Improving a minibinder against a DUF1858 protein

The target is a DUF1858 domain-containing protein from Bacillota, and the sequence used here may be one domain of it. The binding site is a stretch of helix and its neighboring loops, where a small nonpolar patch lies beside charged side chains.

Target sequence: MSITITRDMTIGRIREVCPRADEVLSRFFGPGCFSCPNSRLKSIEFGASVHGQDVDEVVEELNRLMQEQ

Starting design, a helical minibinder of 92 residues: SRAGLRRQLRALARFHHMARRGRSNRELARFIRRHARDFARLARRFGRGLQRLFLRLARAGDDRKLVQFLRQLVSSAQEAFPGEMAEAMREQ

Co-folded model of the target and the binder:
Amino acid sequence: MSITITRDMTIGRIREVCPRADEVLSRFFGPGCFSCPNSRLKSIEFGASVHGQDVDEVVEELNRLMQEQ
Amino acid sequence: SRAGLRRQLRALARFHHMARRGRSNRELARFIRRHARDFARLARRFGRGLQRLFLRLARAGDDRKLVQFLRQLVSSAQEAFPGEMAEAMREQ
Repeated sequence: MSITITRDMTIGRIREVCPRADEVLSRFFGPGCFSCPNSRLKSIEFGASVHGQDVDEVVEELNRLMQEQ
Repeated sequence: SRAGLRRQLRALARFHHMARRGRSNRELARFIRRHARDFARLARRFGRGLQRLFLRLARAGDDRKLVQFLRQLVSSAQEAFPGEMAEAMREQ
């Protein structure tokens, strides 16, 4: 029943399926990155690219959280 | 760099207009590739990583993903340059 998070999923969808997603997202993107309503429309890959982050690391951490739930 | 911003946002506003009029992904991607220099330069304003992602998508031939990238770029430009983007959109 678990969903695997992929780089082309939107931040909005990730936050729906991963209750603790904001723990990872704030660590990699900073605490203010979710204040804009348009952030949910962006893919995790797009967001990681804007923030200079390694998308593979972000996705790996999110999927680790998915395994814990 | 400032003169370039206005040109880049005009191209993006044209894309947004075409997308709102229901142009196909093929037509939209063709427009994106035709103006790739402007869109690559605009993406660079948000970071080298975003520019690299754009260039990779433009070369890959997946029209849907390229169009989705540009929709996200519209969103980012509206956030970063709201007055300039609003003006460019009014010109359409």

All structures and outcomes here are computed predictions, and none is an experimental measurement.

In the starting model, the binder's third and fourth helices face the site. They cover the target's nonpolar F46 and V50, touch its S43 and S49, and form salt bridges with its K42 and E45. Each variant is made from the best design so far, and its substitutions are carried forward only if it scores above that design.

The first variant is V67A, which shortens a valine in the binder's fourth helix that has no lasting contact with the target. It scores about level with the starting design and is not kept. The alanine makes no contact either. Elsewhere, binder K65 gains a salt bridge to target D8, with no evident benefit.

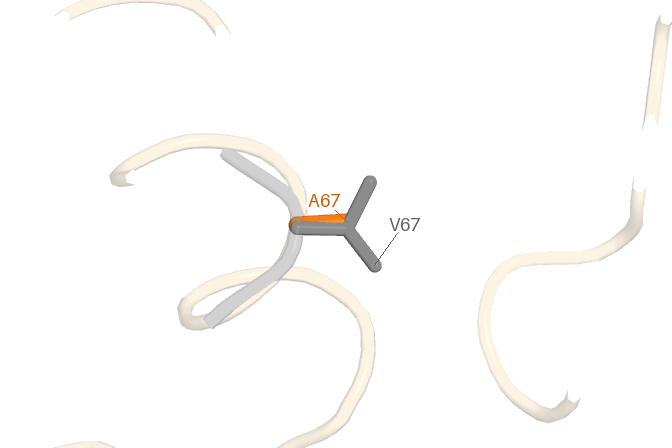
V67A has no target residue near enough to draw; close-ups show the old side chain in gray, the new one in orange and target residues in blue. Dashes in these pictures mark polar contacts in a single prediction; the text follows the consensus of the predictions, so the two can differ.

F69N/E79D changes two residues of the fourth helix: F69 rests against target F46, and E79 forms a salt bridge with target K42. The pair is predicted to destabilize the complex, and the binder can no longer be placed reliably. Asparagine removes an aromatic surface and aspartate shortens the reach of the negative charge, so either could be responsible.

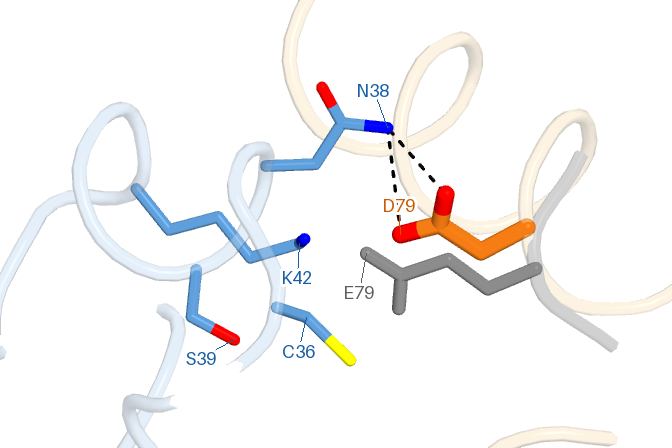
E79D is shown with target C36, N38, S39 and K42.

L50M replaces a third-helix leucine that nestles against target F46, S49 and V50. This variant scores below the starting design, and its position on the target is uncertain. Methionine is also nonpolar, but it is longer, unbranched and more flexible, which suggests that this patch responds to shape as well as hydrophobicity.

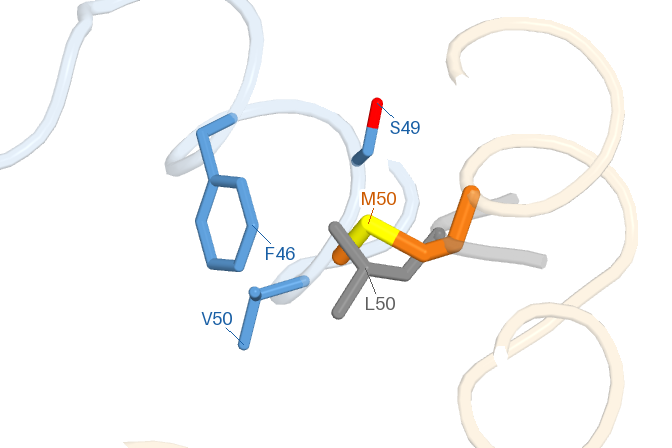
L50M is shown with target F46, S49 and V50.

In L53D/S76W, the third helix loses a leucine that lies against target E45, and the fourth loses a serine that hydrogen-bonds to target K42. The result scores far below the starting design, with no dependable binding arrangement. Aspartate may be repelled by target E45, and tryptophan may be too bulky for the serine's space, but their effects cannot be separated.

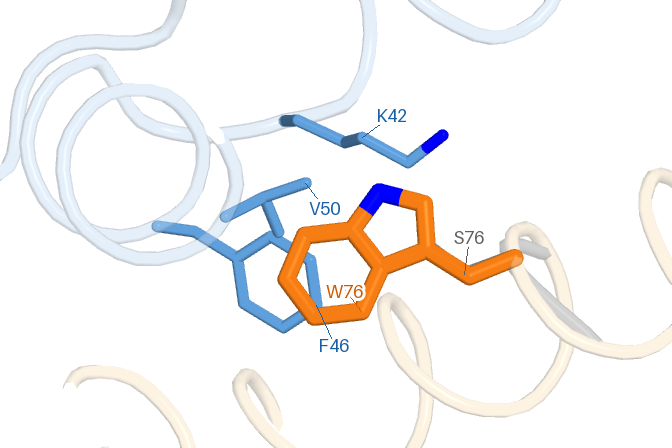
S76W, overlaid on the earlier design's pose, is shown with target K42, F46 and V50.

E79A takes the fourth-helix glutamate that pairs with target K42 and trims it to a methyl group. The substitution is predicted to destabilize the complex. Alanine does not reach the target, and binder S76 also loses its hydrogen bond to target K42. The glutamate probably both offsets the lysine's charge and holds that flexible side chain where the serine can meet it.

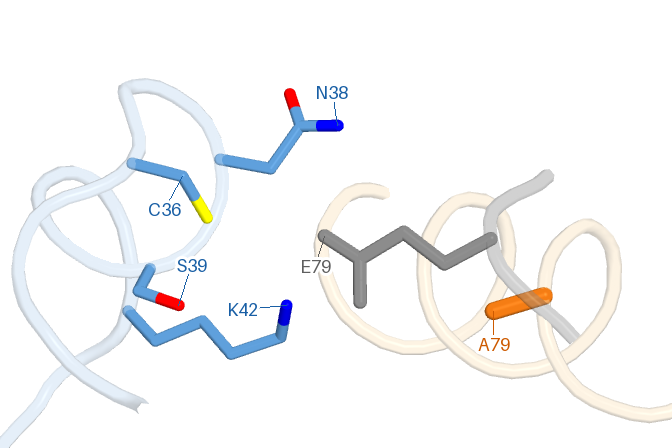
E79A appears beside target C36, N38, S39 and K42.

E87R reverses a charge in the fifth helix, at a position with no regular partner on the target. Predicted stability is essentially unchanged, so the starting design stays. Arginine finds no partner either, which likely explains why such a different side chain is tolerated.

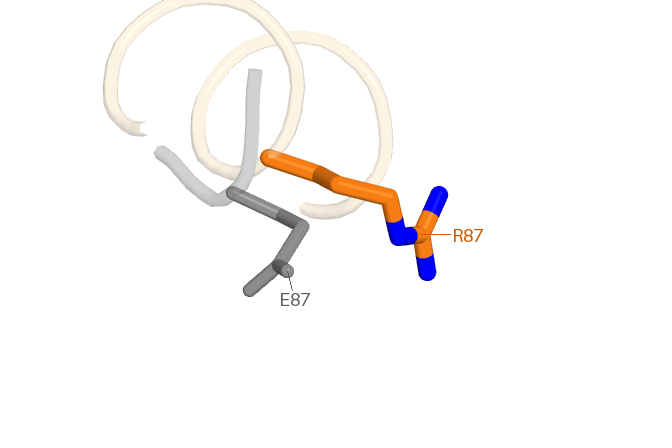
E87R is shown with no target residue close enough to draw.

L50F/E79F puts phenylalanine in place of both the leucine on target F46, S49 and V50 and the glutamate paired with target K42. It is predicted to destabilize the complex severely, and its contacts are too uncertain to read. Losing the salt bridge is a plausible cost, given E79A, and a rigid ring at binder position 50 may fit poorly as well.

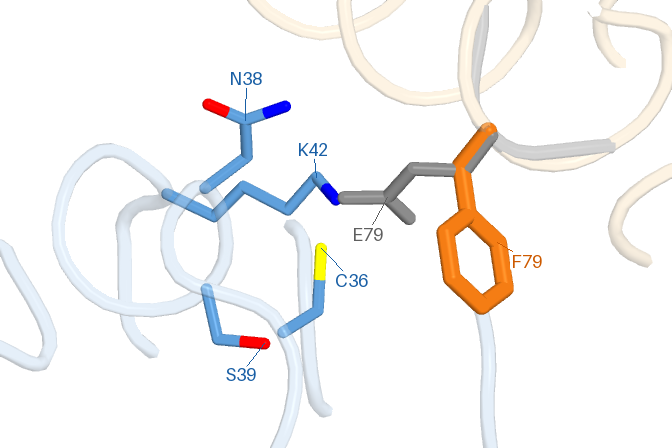
E79F, overlaid on the earlier design's pose, is shown with target C36, N38, S39 and K42.

S75E/E79D alters neighboring turns of the fourth helix, where S75 only grazes target N38 and K42, and E79 pairs with that lysine. The variant scores below the starting design and has no well-defined placement. An extra acid nearby apparently cannot stand in for a glutamate at position 79, though E75 could also carry a cost of its own.

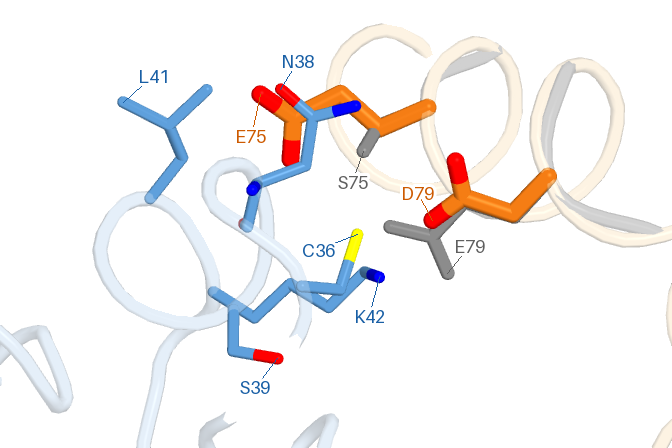
S75E/E79D, overlaid on the earlier design's pose, is shown with target C36, N38, S39, L41 and K42.

G47S adds a small polar side chain in the loop before the binder's third helix, where glycine makes no persistent contact. It scores above the starting design and becomes the best design so far, so the following variants all carry it. The serine hydrogen-bonds to the backbone of target S49 and leans against target V50. It probably helps by extending the interface with a side chain small enough to leave the existing contacts in place.

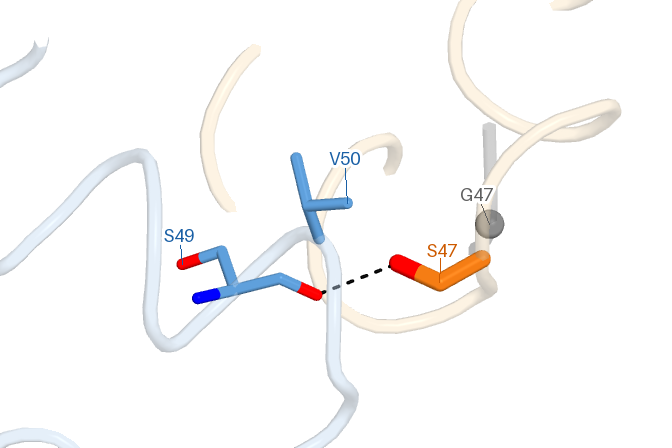
G47S is shown with target S49 and V50.

A60G removes a methyl group from the third helix, at a position that does not engage the target. The variant scores on a par with the G47S design and is set aside. Glycine makes no contact either, and its usual tendency to loosen a helix has no visible effect here.

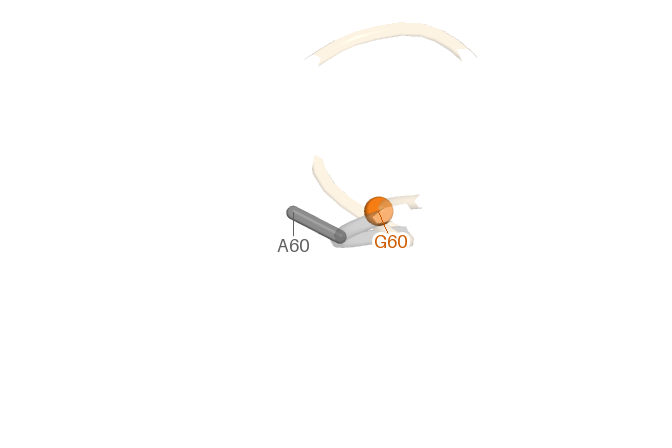
A60G has no target residue within drawing distance.

L50F/K65E enlarges the leucine that meets target F46, S49 and V50, and reverses the charge of a fourth-helix lysine with no stable contact. It scores far below the best design so far, and no convincing bound arrangement emerges. L50F is a suspect because it also appears in an earlier steep drop. However, binder K65 reaches target D8 in the V67A model, so a glutamate there might add repulsion.

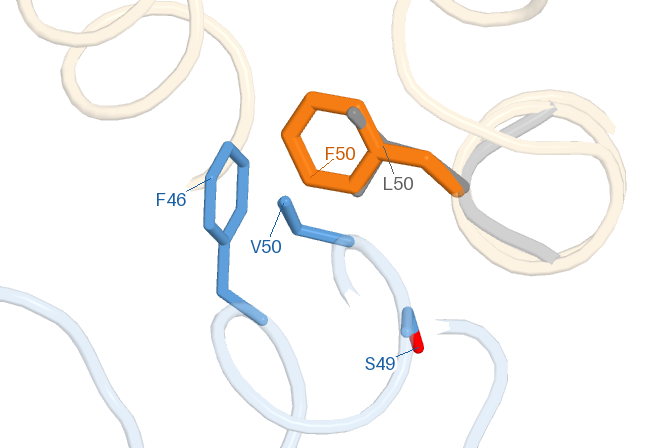
L50F, overlaid on the earlier design's pose, is shown with target F46, S49 and V50.

L50F/E79V combines the same change over the nonpolar patch with a valine in place of E79, which now hydrogen-bonds to target N38 as well as pairing with target K42. A large destabilization is predicted, leaving the binder's placement in doubt. Valine's side chain can make neither polar interaction. Since L50F again has a companion, its own share of the loss remains unknown.

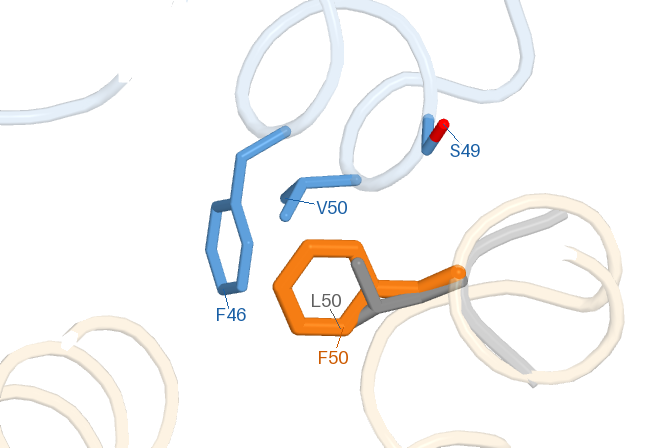
L50F from this variant is laid onto the earlier design's pose beside target F46, S49 and V50.

A80R introduces a long, positive side chain next to binder E79, replacing an alanine with no sustained target contact. It scores about the same as the best design so far and is not carried forward. The arginine also stays unpaired, so a position can evidently adjoin an important contact and still be permissive.

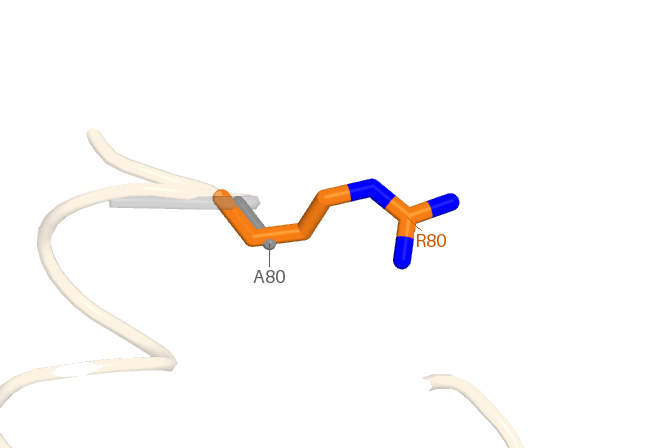
A80R is shown with no target residue near enough to include.

R41L exchanges a charged residue for a nonpolar one in the second helix, where the arginine has no hold on the target. The complex is predicted to be about as stable as before, and R41 stays. Leucine adds no contact, and extra hydrophobicity presumably offers little without a target surface to cover.

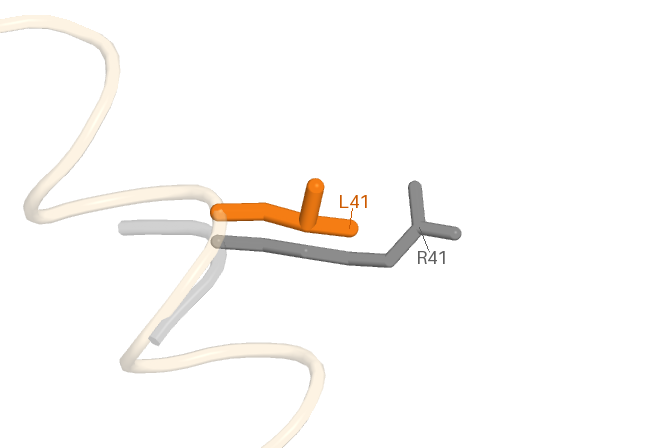
R41L appears with no target residue in drawing range.

R56Y/Q72H changes both contact helices. Binder R56 forms a salt bridge with target E45 while sitting near the like charge of target R7. Binder Q72 lies along target K42 and F46 and hydrogen-bonds to the backbone and side chain of target S43. The variant scores far below the best design so far and cannot be positioned with confidence. Any relief of repulsion seems outweighed by losing the salt bridge, the glutamine's hydrogen-bond geometry, or both.

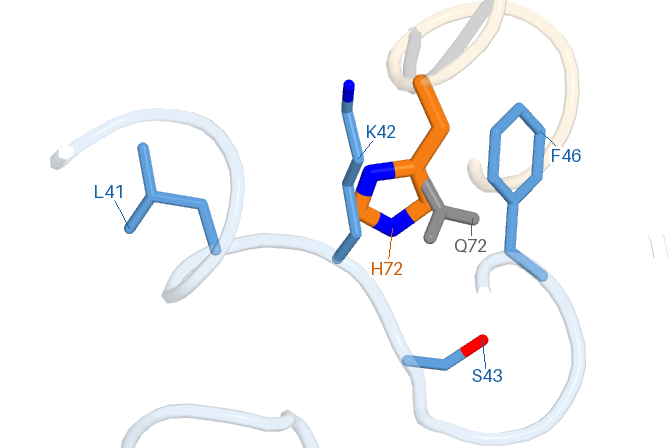
Q72H, overlaid on the earlier design's pose, is shown with target L41, K42, S43 and F46.

L50Y/K65R places tyrosine where leucine meets target F46, S49 and V50, and swaps the unengaged binder K65 for another positive residue. Together they are predicted to destabilize the complex greatly, and the new contacts are unresolved. Because K65R is conservative, the likelier cause is the large ring at position 50, although this variant does not isolate it.

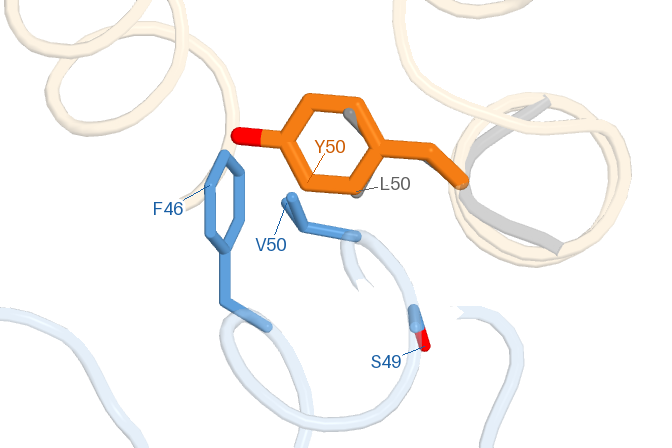
L50Y, overlaid on the earlier design's pose, is shown with target F46, S49 and V50.

L50T/S76E makes that same leucine smaller and more polar, and puts an acid in place of the serine bonded to target K42. It scores below the best design so far. Binder T50 hydrogen-bonds to the backbone of target S49 and V50, while E76 lies against target K42, F46 and V50 and forms a salt bridge with the lysine. These bonds may not repay the loss of leucine's nonpolar contact or the cost of stripping water from polar groups.

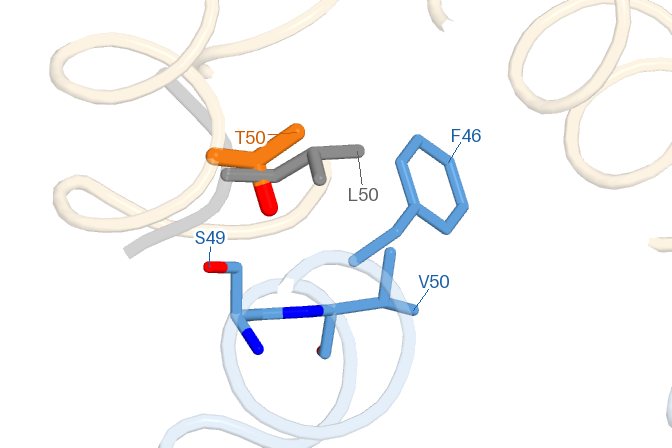
L50T is shown with target F46, S49 and V50.

L53I moves the branch point of a third-helix side chain that now touches target E45 and S49. The substitution is predicted to destabilize the complex. Isoleucine keeps the contact with target E45 but loses S49, while binder L73 gains one with target F46. The two side chains are isomers, so shape is the likely explanation.

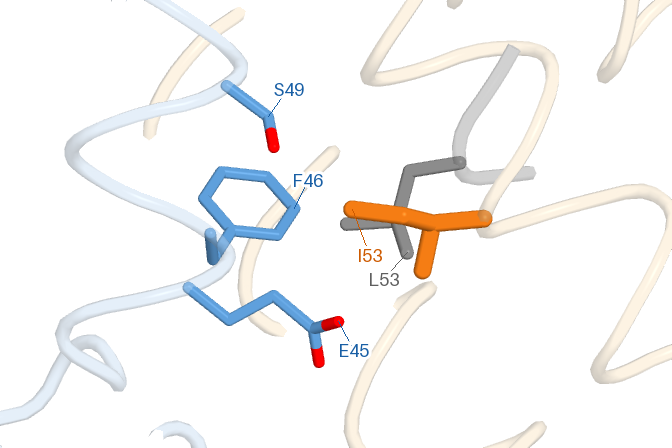
L53I is shown with target E45, F46 and S49.

N25D/G49E adds two acids to the binder. N25, in the second helix, has no lasting target contact, and G49, in the third, only brushes target S49. The variant scores far above the best design so far, and both substitutions are kept. Binder E49 settles against target S49 and G52, the binder's own F46 now meets target V50, and D25 remains out of contact. These contacts point to G49E, which may widen the interface and firm up the helix, but neither substitution is tested alone.

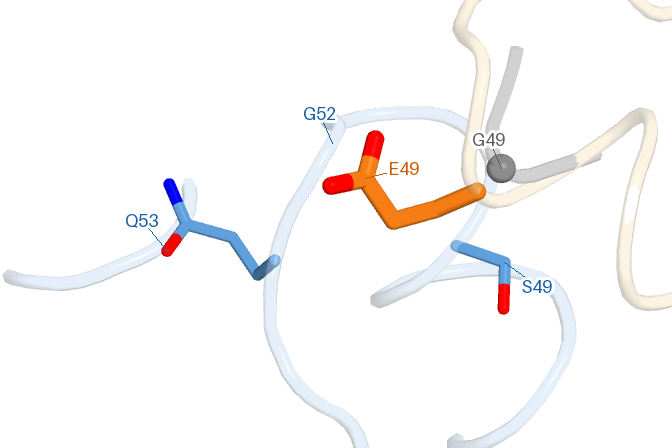
G49E is shown with target S49, G52 and Q53.

The best design overall is N25D/G47S/G49E. It scores far above the starting design, and its interface is predicted with confidence.

Final sequence: SRAGLRRQLRALARFHHMARRGRSDRELARFIRRHARDFARLARRFSRELQRLFLRLARAGDDRKLVQFLRQLVSSAQEAFPGEMAEAMREQ

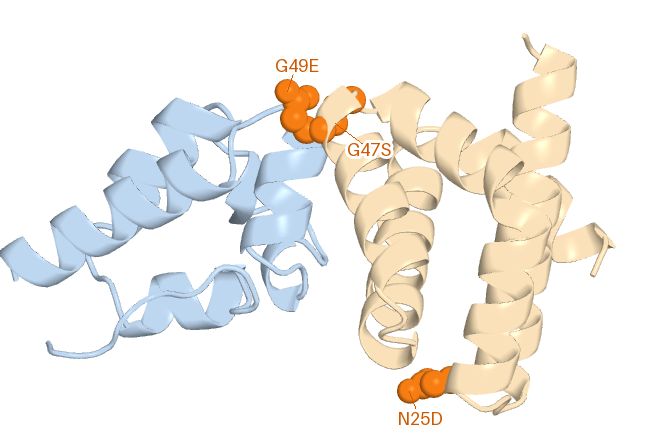
The final complex is shown with the target in pale blue, the binder in pale orange and the side chains of N25D/G47S/G49E as orange spheres.

Against this target, the predictions favor a closely fitted nonpolar center, with binder L50 on target F46, S49 and V50, binder F69 on target F46, and binder L53 along target E45. Leucine is preferred at both 50 and 53, where even L50M and L53I score lower. Beside this center, target K42 is best served by a glutamate at binder position 79, accompanied by the polar S76 and Q72. The evidence for F69, Q72 and S76 is less direct, since each is changed only in a pair.

The predicted gains come with new contacts at the rim, around target S49, V50 and G52. They favor a small hydrogen-bonding serine at binder position 47 and probably a longer side chain, such as glutamate, at 49. Substitutions confined to positions that stay out of contact make little difference. The changes to avoid, on these predictions, are aromatic or polar replacements for L50, reshaping L53, and shortening or removing the acid that reaches target K42.